Reviewing a minibinder against a Halomonas bS18 acetyltransferase

Target, [ribosomal protein bS18]-alanine N-acetyltransferase from Halomonas: MITELRDNDVSALEALEACALSGVSTALLREALEADTACVMGNWQENQLIGYALLARLPYDAELQAIGVRPEQRGQGVGDRLLKAVLAVAARWQSERVLLEVRESNAAAIRLYQGAGFQQDGFRRNYYPAADGGAGQESALLMSRSV

Starting minibinder, 94 residues: MEEFRRRFEELKREVEAFEDVAFVRGEMTPEEAMEEFELLTEKFVRLVADIEEANPPDDEEAIQLVEEIKDYFRPFYMYFMSQYRKMIGVFPNK

Computed backbone of the complex, before any changes:
């Protein structure tokens, strides 16, 4: 079941991010739950929060800032349902496009976004810390789609 | 329309100067960079609003200029946020 998360969901959201590791700090998640310019959508299964997505409202557009899924729930369509939910939010906001950035090596997320109609708009070299924990950095893809 | 295009060109120069100081030269704190970004964003929003207020909603030249401005702003937003997140160590969509 997909719902918009609220202030009293903060503990569940923080517990989820601790294992999903989407990269958003708990401070930013708390701020997003309170902000009129943000929306956090959550996927619940048997009273457990198994995934979330954070959408920020911009002038003209929206940005998908995070999507996190419990490791044991990955590959089961949770990301796709959350993505559809935040696209519906962007439509209600009358956003023109949804924008995002993603690690070049995150093939699963890139396939998810491409399957939902996102296309690559750009590229940032040496943006992320290396995914394998090494000393290097990793590039980001910039993607968007029309709403 | 010539006035609005001049304002757009000047705003692009302001963005370029800001990006140089903030990210090429590294002479701003994250807080200063965000503050300047918000001021520039307000200028983009004001420019679009002024064009739309001054022209009929079906004016093709006004529509095209507004689209050009938004097409410029989106990469600017994403570039700024990419650099800002790198400055503060917060990365979405891993």

The site spanned target strands carrying Glu63, Arg97, Leu99 and Glu101, flanked by loops around Ser22, Tyr60 and Tyr127. The binder laid its third helix across the strands, with its second helix beside target Pro59 and Tyr60 and its C-terminal tail among the loops. All structures and binding outcomes here were computed, and none was measured. Mutations are always in the binder, and the residues they contact are the target's.

The first candidate changed Phe44 to Gly and Arg85 to Ile. Phe44 had grazed Tyr60, while Arg85 formed salt bridges with Glu63 and Glu101. The pair was predicted to hurt binding. Neither replacement held a contact, the pose shifted, and binder Tyr77 and Ser82 lost their hydrogen bonds to those glutamates. Lost charge pairing or a helix loosened by glycine could have been responsible.

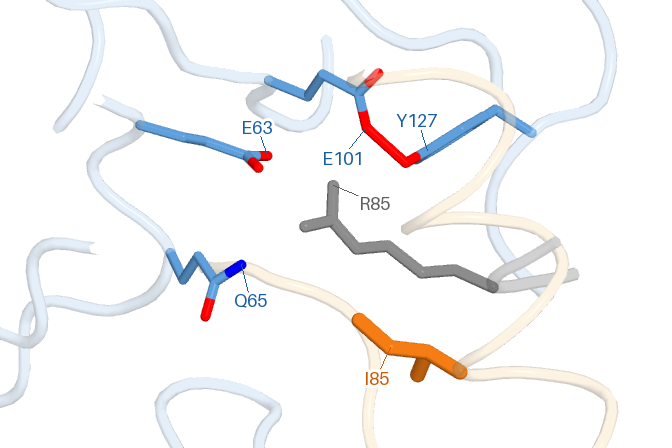
Arg85 to Ile near target Glu63 and Glu101, with the old side chain gray, the new one orange and target residues blue. The close-ups each come from a single predicted structure, whose polar contacts are dashed; the text counts only contacts that most of the models share.

Next, Arg85 to Asn was paired with Lys94 to Tyr, where the lysine had touched Gly23 and made backbone hydrogen bonds to Ser22 and Asn106. Predicted binding stayed about the same, so the starting design remained the running best. Asn85 lost the salt bridges, while Tyr94 lay against Arg103 and Tyr128, perhaps compensating.

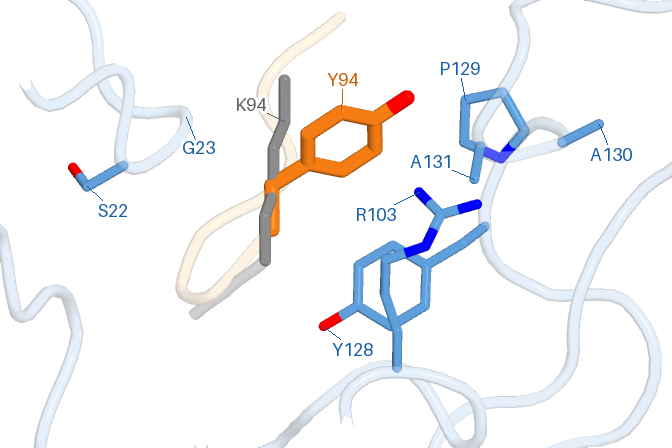
Lys94 to Tyr near target Ser22, Arg103 and Tyr128.

Met78 to Glu came with Asn93 to Phe. Met78 had rested on Leu99 and Leu100, and Asn93 had hydrogen-bonded to the target backbone at residues 64 to 67 and Glu101. The computed verdict was strongly detrimental. No reliable pose emerged, plausibly because a charge met the leucines or because phenylalanine lacked the amide's hydrogen bonds.

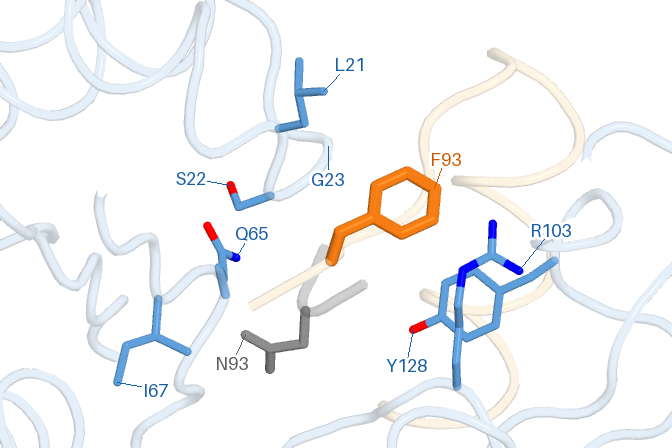
Asn93 to Phe, overlaid on the earlier pose, near target Ser22, Gln65 and Ile67.

Another candidate combined Asn93 to Tyr, at that same hydrogen-bonding position, with Lys70 to Glu. Lys70 had leaned on Tyr60 and formed a salt bridge with Glu96. Predicted binding fell far below the running best, and the placement was uncertain. Charge reversal beside Glu96, already close to binder Glu67, may have been repulsive, though the bulkier tyrosine could also have interfered.

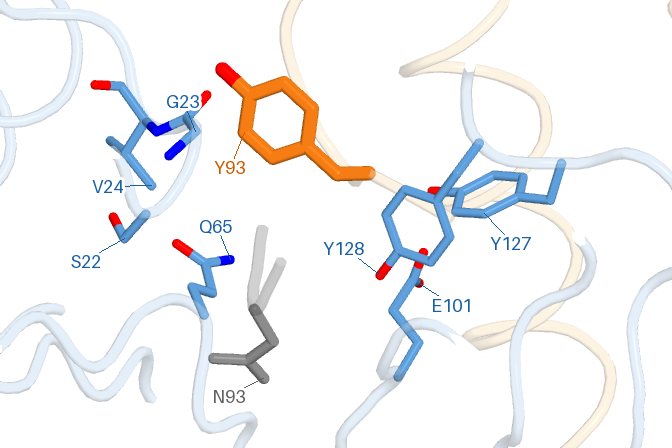
Asn93 to Tyr, overlaid on the earlier pose, near target Gln65, Glu101 and Tyr128.

Met78 to Glu, at the leucine contact, returned alongside Phe91 to Tyr, whose original ring had nestled against Tyr127, Tyr128 and Pro129. Binding would probably be severely compromised, as the prediction found no convincing pose. Since tyrosine only added a hydroxyl, the carboxylate facing the leucines seemed the likelier cause.

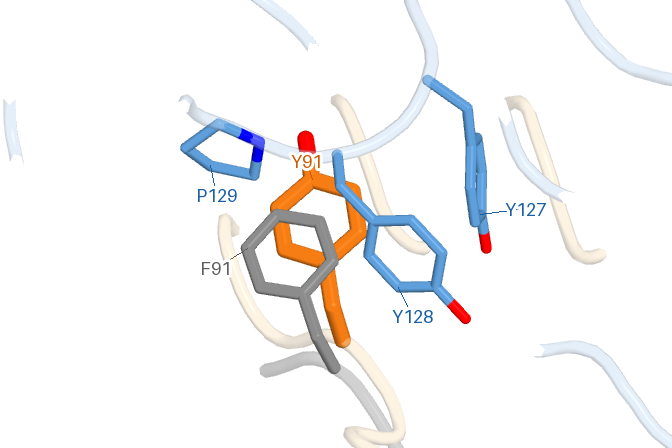
Phe91 to Tyr beside target Tyr127, Tyr128 and Pro129.

Gln83, which had no stable contact, became Glu, and Lys94, beside Ser22, Gly23 and Asn106, became His. The model suggested enhanced recognition, and this candidate became the running best. His94 lay against Ser22 and Gly23 and hydrogen-bonded to the backbones of Leu21 and Arg103, while Glu83 brushed Arg124. Better tail anchoring or charge complementarity could explain the gain.

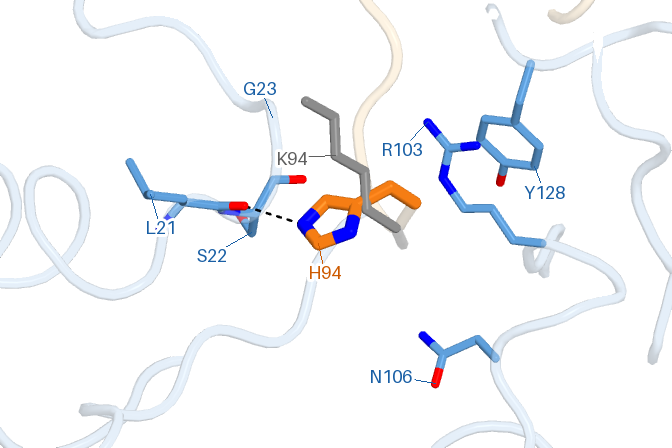
Lys94 to His near target Leu21, Ser22, Gly23 and Arg103.

On that background, Arg74 to Phe was joined by Phe91 to Ser. Arg74 had formed salt bridges with Asp61 and Glu96 and touched Arg97, while Phe91 met the Tyr127 loop. These mutations appeared to hurt predicted binding badly. The binder had no dependable placement, possibly because it gave up a charged anchor and an aromatic contact together.

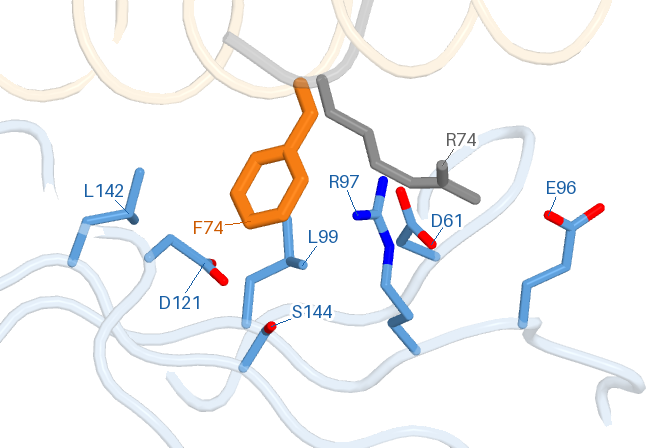
Arg74 to Phe near target Asp61, Glu96 and Arg97.

The following candidate changed the salt-bridging Arg74 to His, and Asn93 to His. Asn93 had by then been hydrogen-bonding to Ser22, Glu101, Tyr113 and Tyr128. The predicted call was greatly reduced binding, with the pose unresolved. Histidine, shorter than arginine and mostly neutral, probably could not serve the acidic pair, though the tail mutation may have contributed.

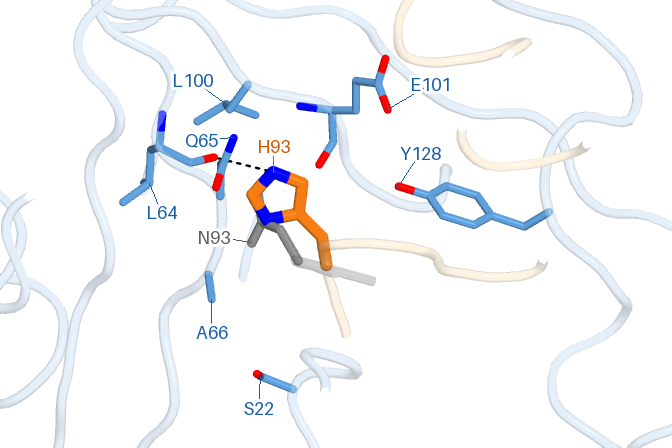
Asn93 to His near target Ser22, Glu101 and Tyr128.

Lys70 to Glu, facing Tyr60 and Glu96, was then combined with Lys86 to Met, which replaced a side chain resting on Tyr127. The computed verdict was highly unfavorable. Again no trustworthy pose formed, consistent with repulsion from Glu96, although the reversal was never tested alone.

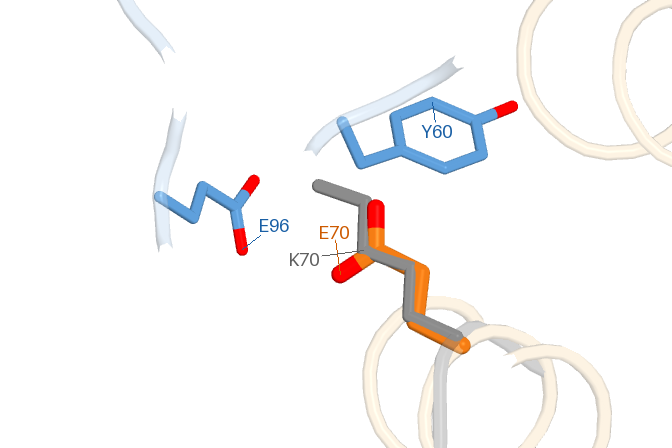
Lys70 to Glu, overlaid on the earlier pose, beside target Tyr60 and Glu96.

Lys70 to Leu and Arg85 to Tyr replaced the partner of Glu96 and the partner of Glu63 and Glu101. Modelled binding was far worse than that of the running best, and no arrangement was credible. Removing positive charge from both acidic patches at once may have been too costly.

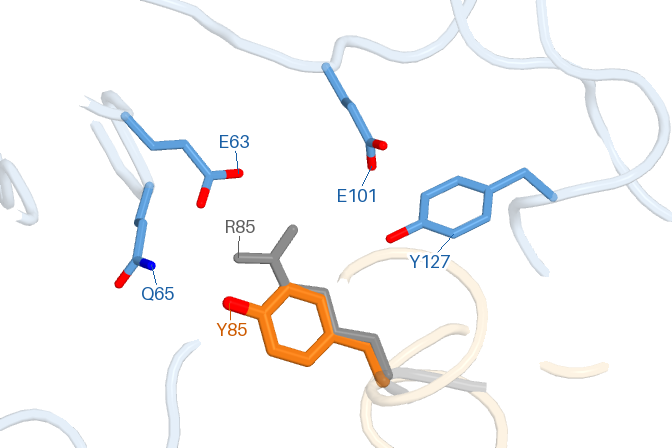
Arg85 to Tyr, overlaid on the earlier pose, near target Glu63 and Glu101.

Pro75 to Lys came with Val90 to Glu. Pro75 had made no lasting contact, and Val90 had only skimmed Gly23. Binding was expected to improve, and both mutations entered the running best. Glu90 hydrogen-bonded to Ser25, while Lys75 stayed off the target. The new bond may have helped, as may removing a proline from the main binding helix.

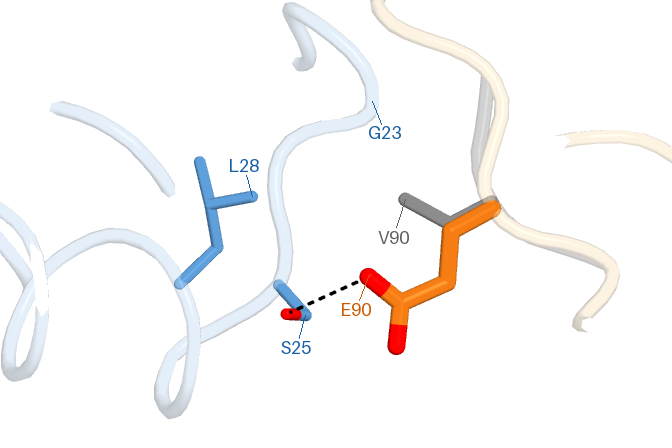
Val90 to Glu near target Gly23, Ser25 and Leu28.

Leu11 to Ile and Val66 to Ile altered two helical positions without steady target contacts. The model suggested no real effect on recognition, and neither was kept. Both isoleucines also stayed clear of the interface, which probably explained the result.

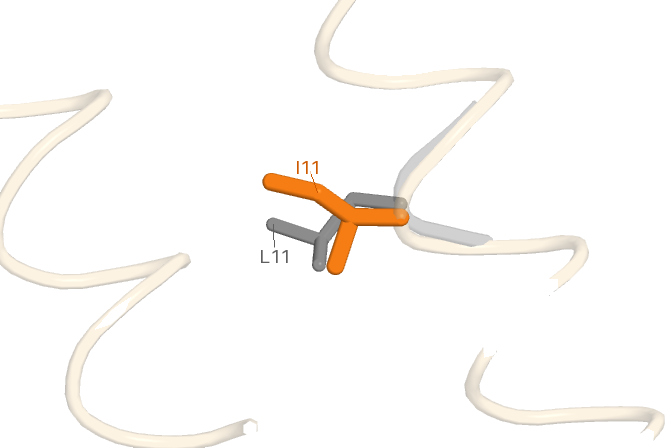
Leu11 to Ile, with no target residue near enough to be drawn.

Met81, in faint contact with Tyr127, became Leu, while Phe91, against Tyr127, Tyr128 and Pro129, became Val. The pair was predicted to hurt binding. Val91 no longer reached Pro129, and Leu81 grazed Glu63. Binder Tyr77 lost Glu63 and binder Arg85 lost Glu101, so the cost may have come partly from disturbing the helix's polar contacts.

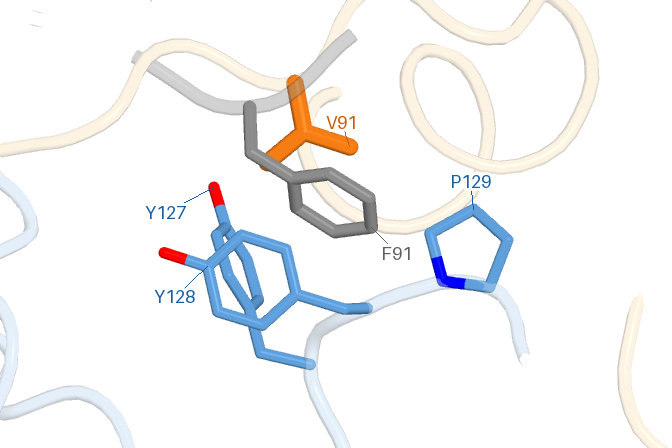
Phe91 to Val beside target Tyr127, Tyr128 and Pro129.

Tyr77 to Val was paired with Asn93 to Leu. Tyr77 had touched Leu58 and hydrogen-bonded to Glu63, whereas Asn93 retained only a backbone bond to Ser22. The predicted call was reduced binding. Leu93 preserved that bond and settled against Ser22 and Gly23. Val77 kept Leu58 but lost Glu63, making it the likelier liability.

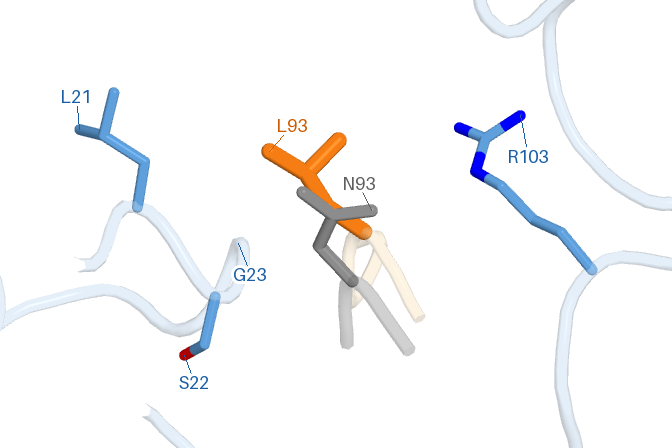
Asn93 to Leu near target Ser22 and Gly23.

Tyr77 to Val, at the Leu58 and Glu63 contact, also accompanied Val45 to Met, where the valine had sat on Pro59. The computed verdict was detrimental. Met45 extended to Tyr60, but Val77 scarcely reached Leu58 and again lost Glu63. The repetition suggested that tyrosine's length and hydroxyl mattered.

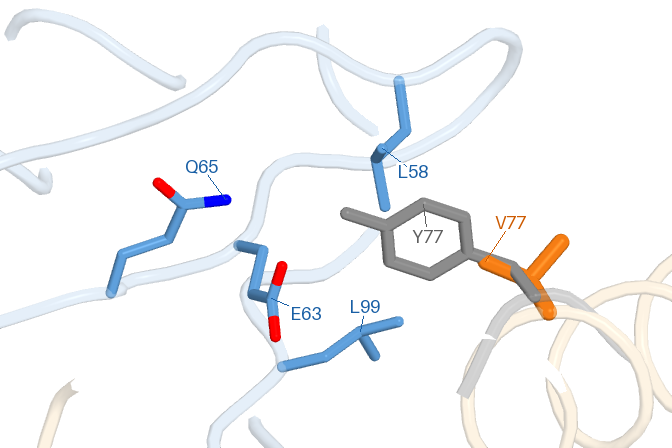
Tyr77 to Val near target Leu58 and Glu63.

Thr41 to Val came with Arg74 to Asp. Thr41 had brushed Pro59, while Arg74 bridged Asp61 and Glu96 and lay against Arg97 and Leu99. Predicted binding dropped far below the running best. Val41 kept the same faint contact, but Asp74 lost the salt bridges and sat near Asp61, pointing to charge reversal as the probable cause.

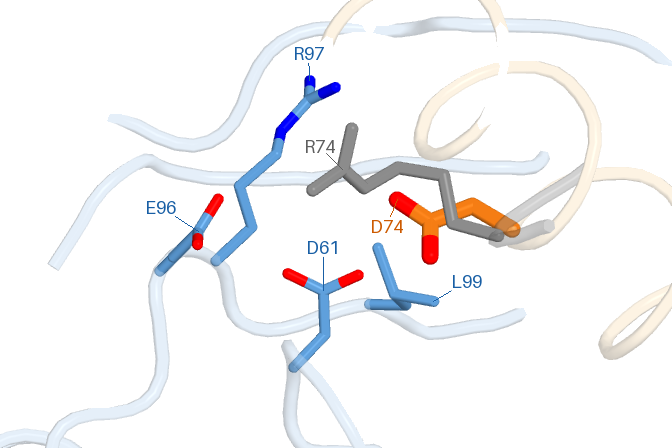
Arg74 to Asp near target Asp61, Glu96, Arg97 and Leu99.

Phe73, resting on Pro59, became Tyr, and Phe91, on the Tyr127 loop, became Ile. Binding would probably be little changed, and the running best stood. Tyr73 kept Pro59, but Ile91 held only Tyr128. Binder Arg85 lost Glu101 while binder Met78 gained contact with it. The contacts did not clearly explain why those losses were tolerated.

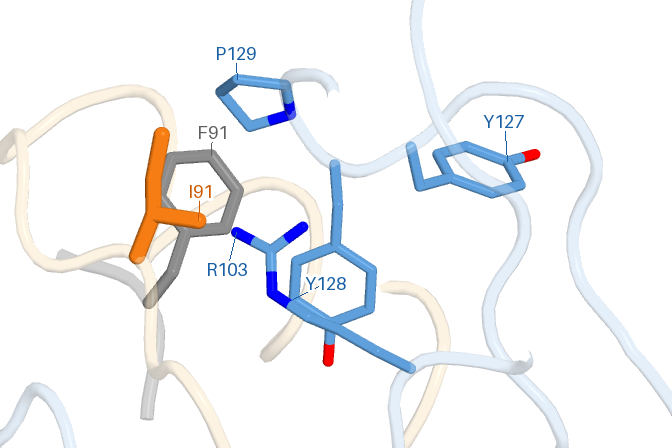
Phe91 to Ile near target Tyr127, Tyr128 and Pro129.

The best design overall carried Pro75 to Lys, Gln83 to Glu, Val90 to Glu and Lys94 to His. It had a confidently modelled interface and was predicted to bind far better than the start, although His94 by then retained only a backbone bond to Asn106.

Final sequence: MEEFRRRFEELKREVEAFEDVAFVRGEMTPEEAMEEFELLTEKFVRLVADIEEANPPDDEEAIQLVEEIKDYFRKFYMYFMSEYRKMIGEFPNH

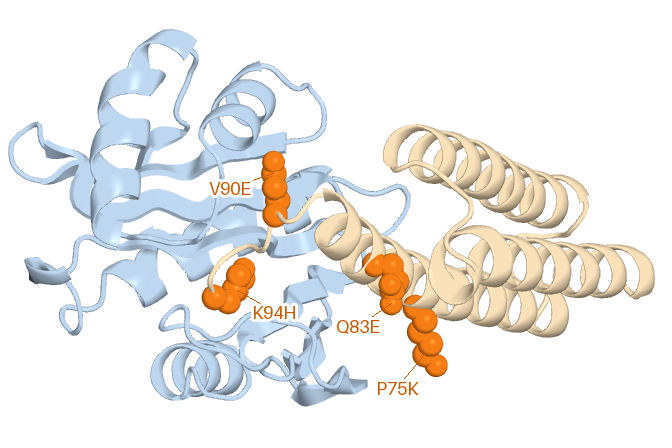
The final complex, with the target pale blue, the binder pale orange and side chains differing from the start as orange spheres.

Because mutations came in pairs, individual preferences remained inferences. The predictions favored a binder helix with Arg74 facing target Asp61 and Glu96, Lys70 facing Glu96, Tyr77 reaching Glu63, and hydrophobic Met78 covering Leu99 and Leu100. Binder Arg85 suited target Glu63 and Glu101, though one candidate tolerated its loss. In the binder's tail, they favored a sizeable hydrophobic residue at 91 against target Tyr128, with Glu90 and His94 near the loop from Ser22 to Ser25, and an unbroken main helix may also have helped. They disfavored candidates with acidic residues at binder positions 70, 74 or 78, valine at 77, or a ring in place of Asn93.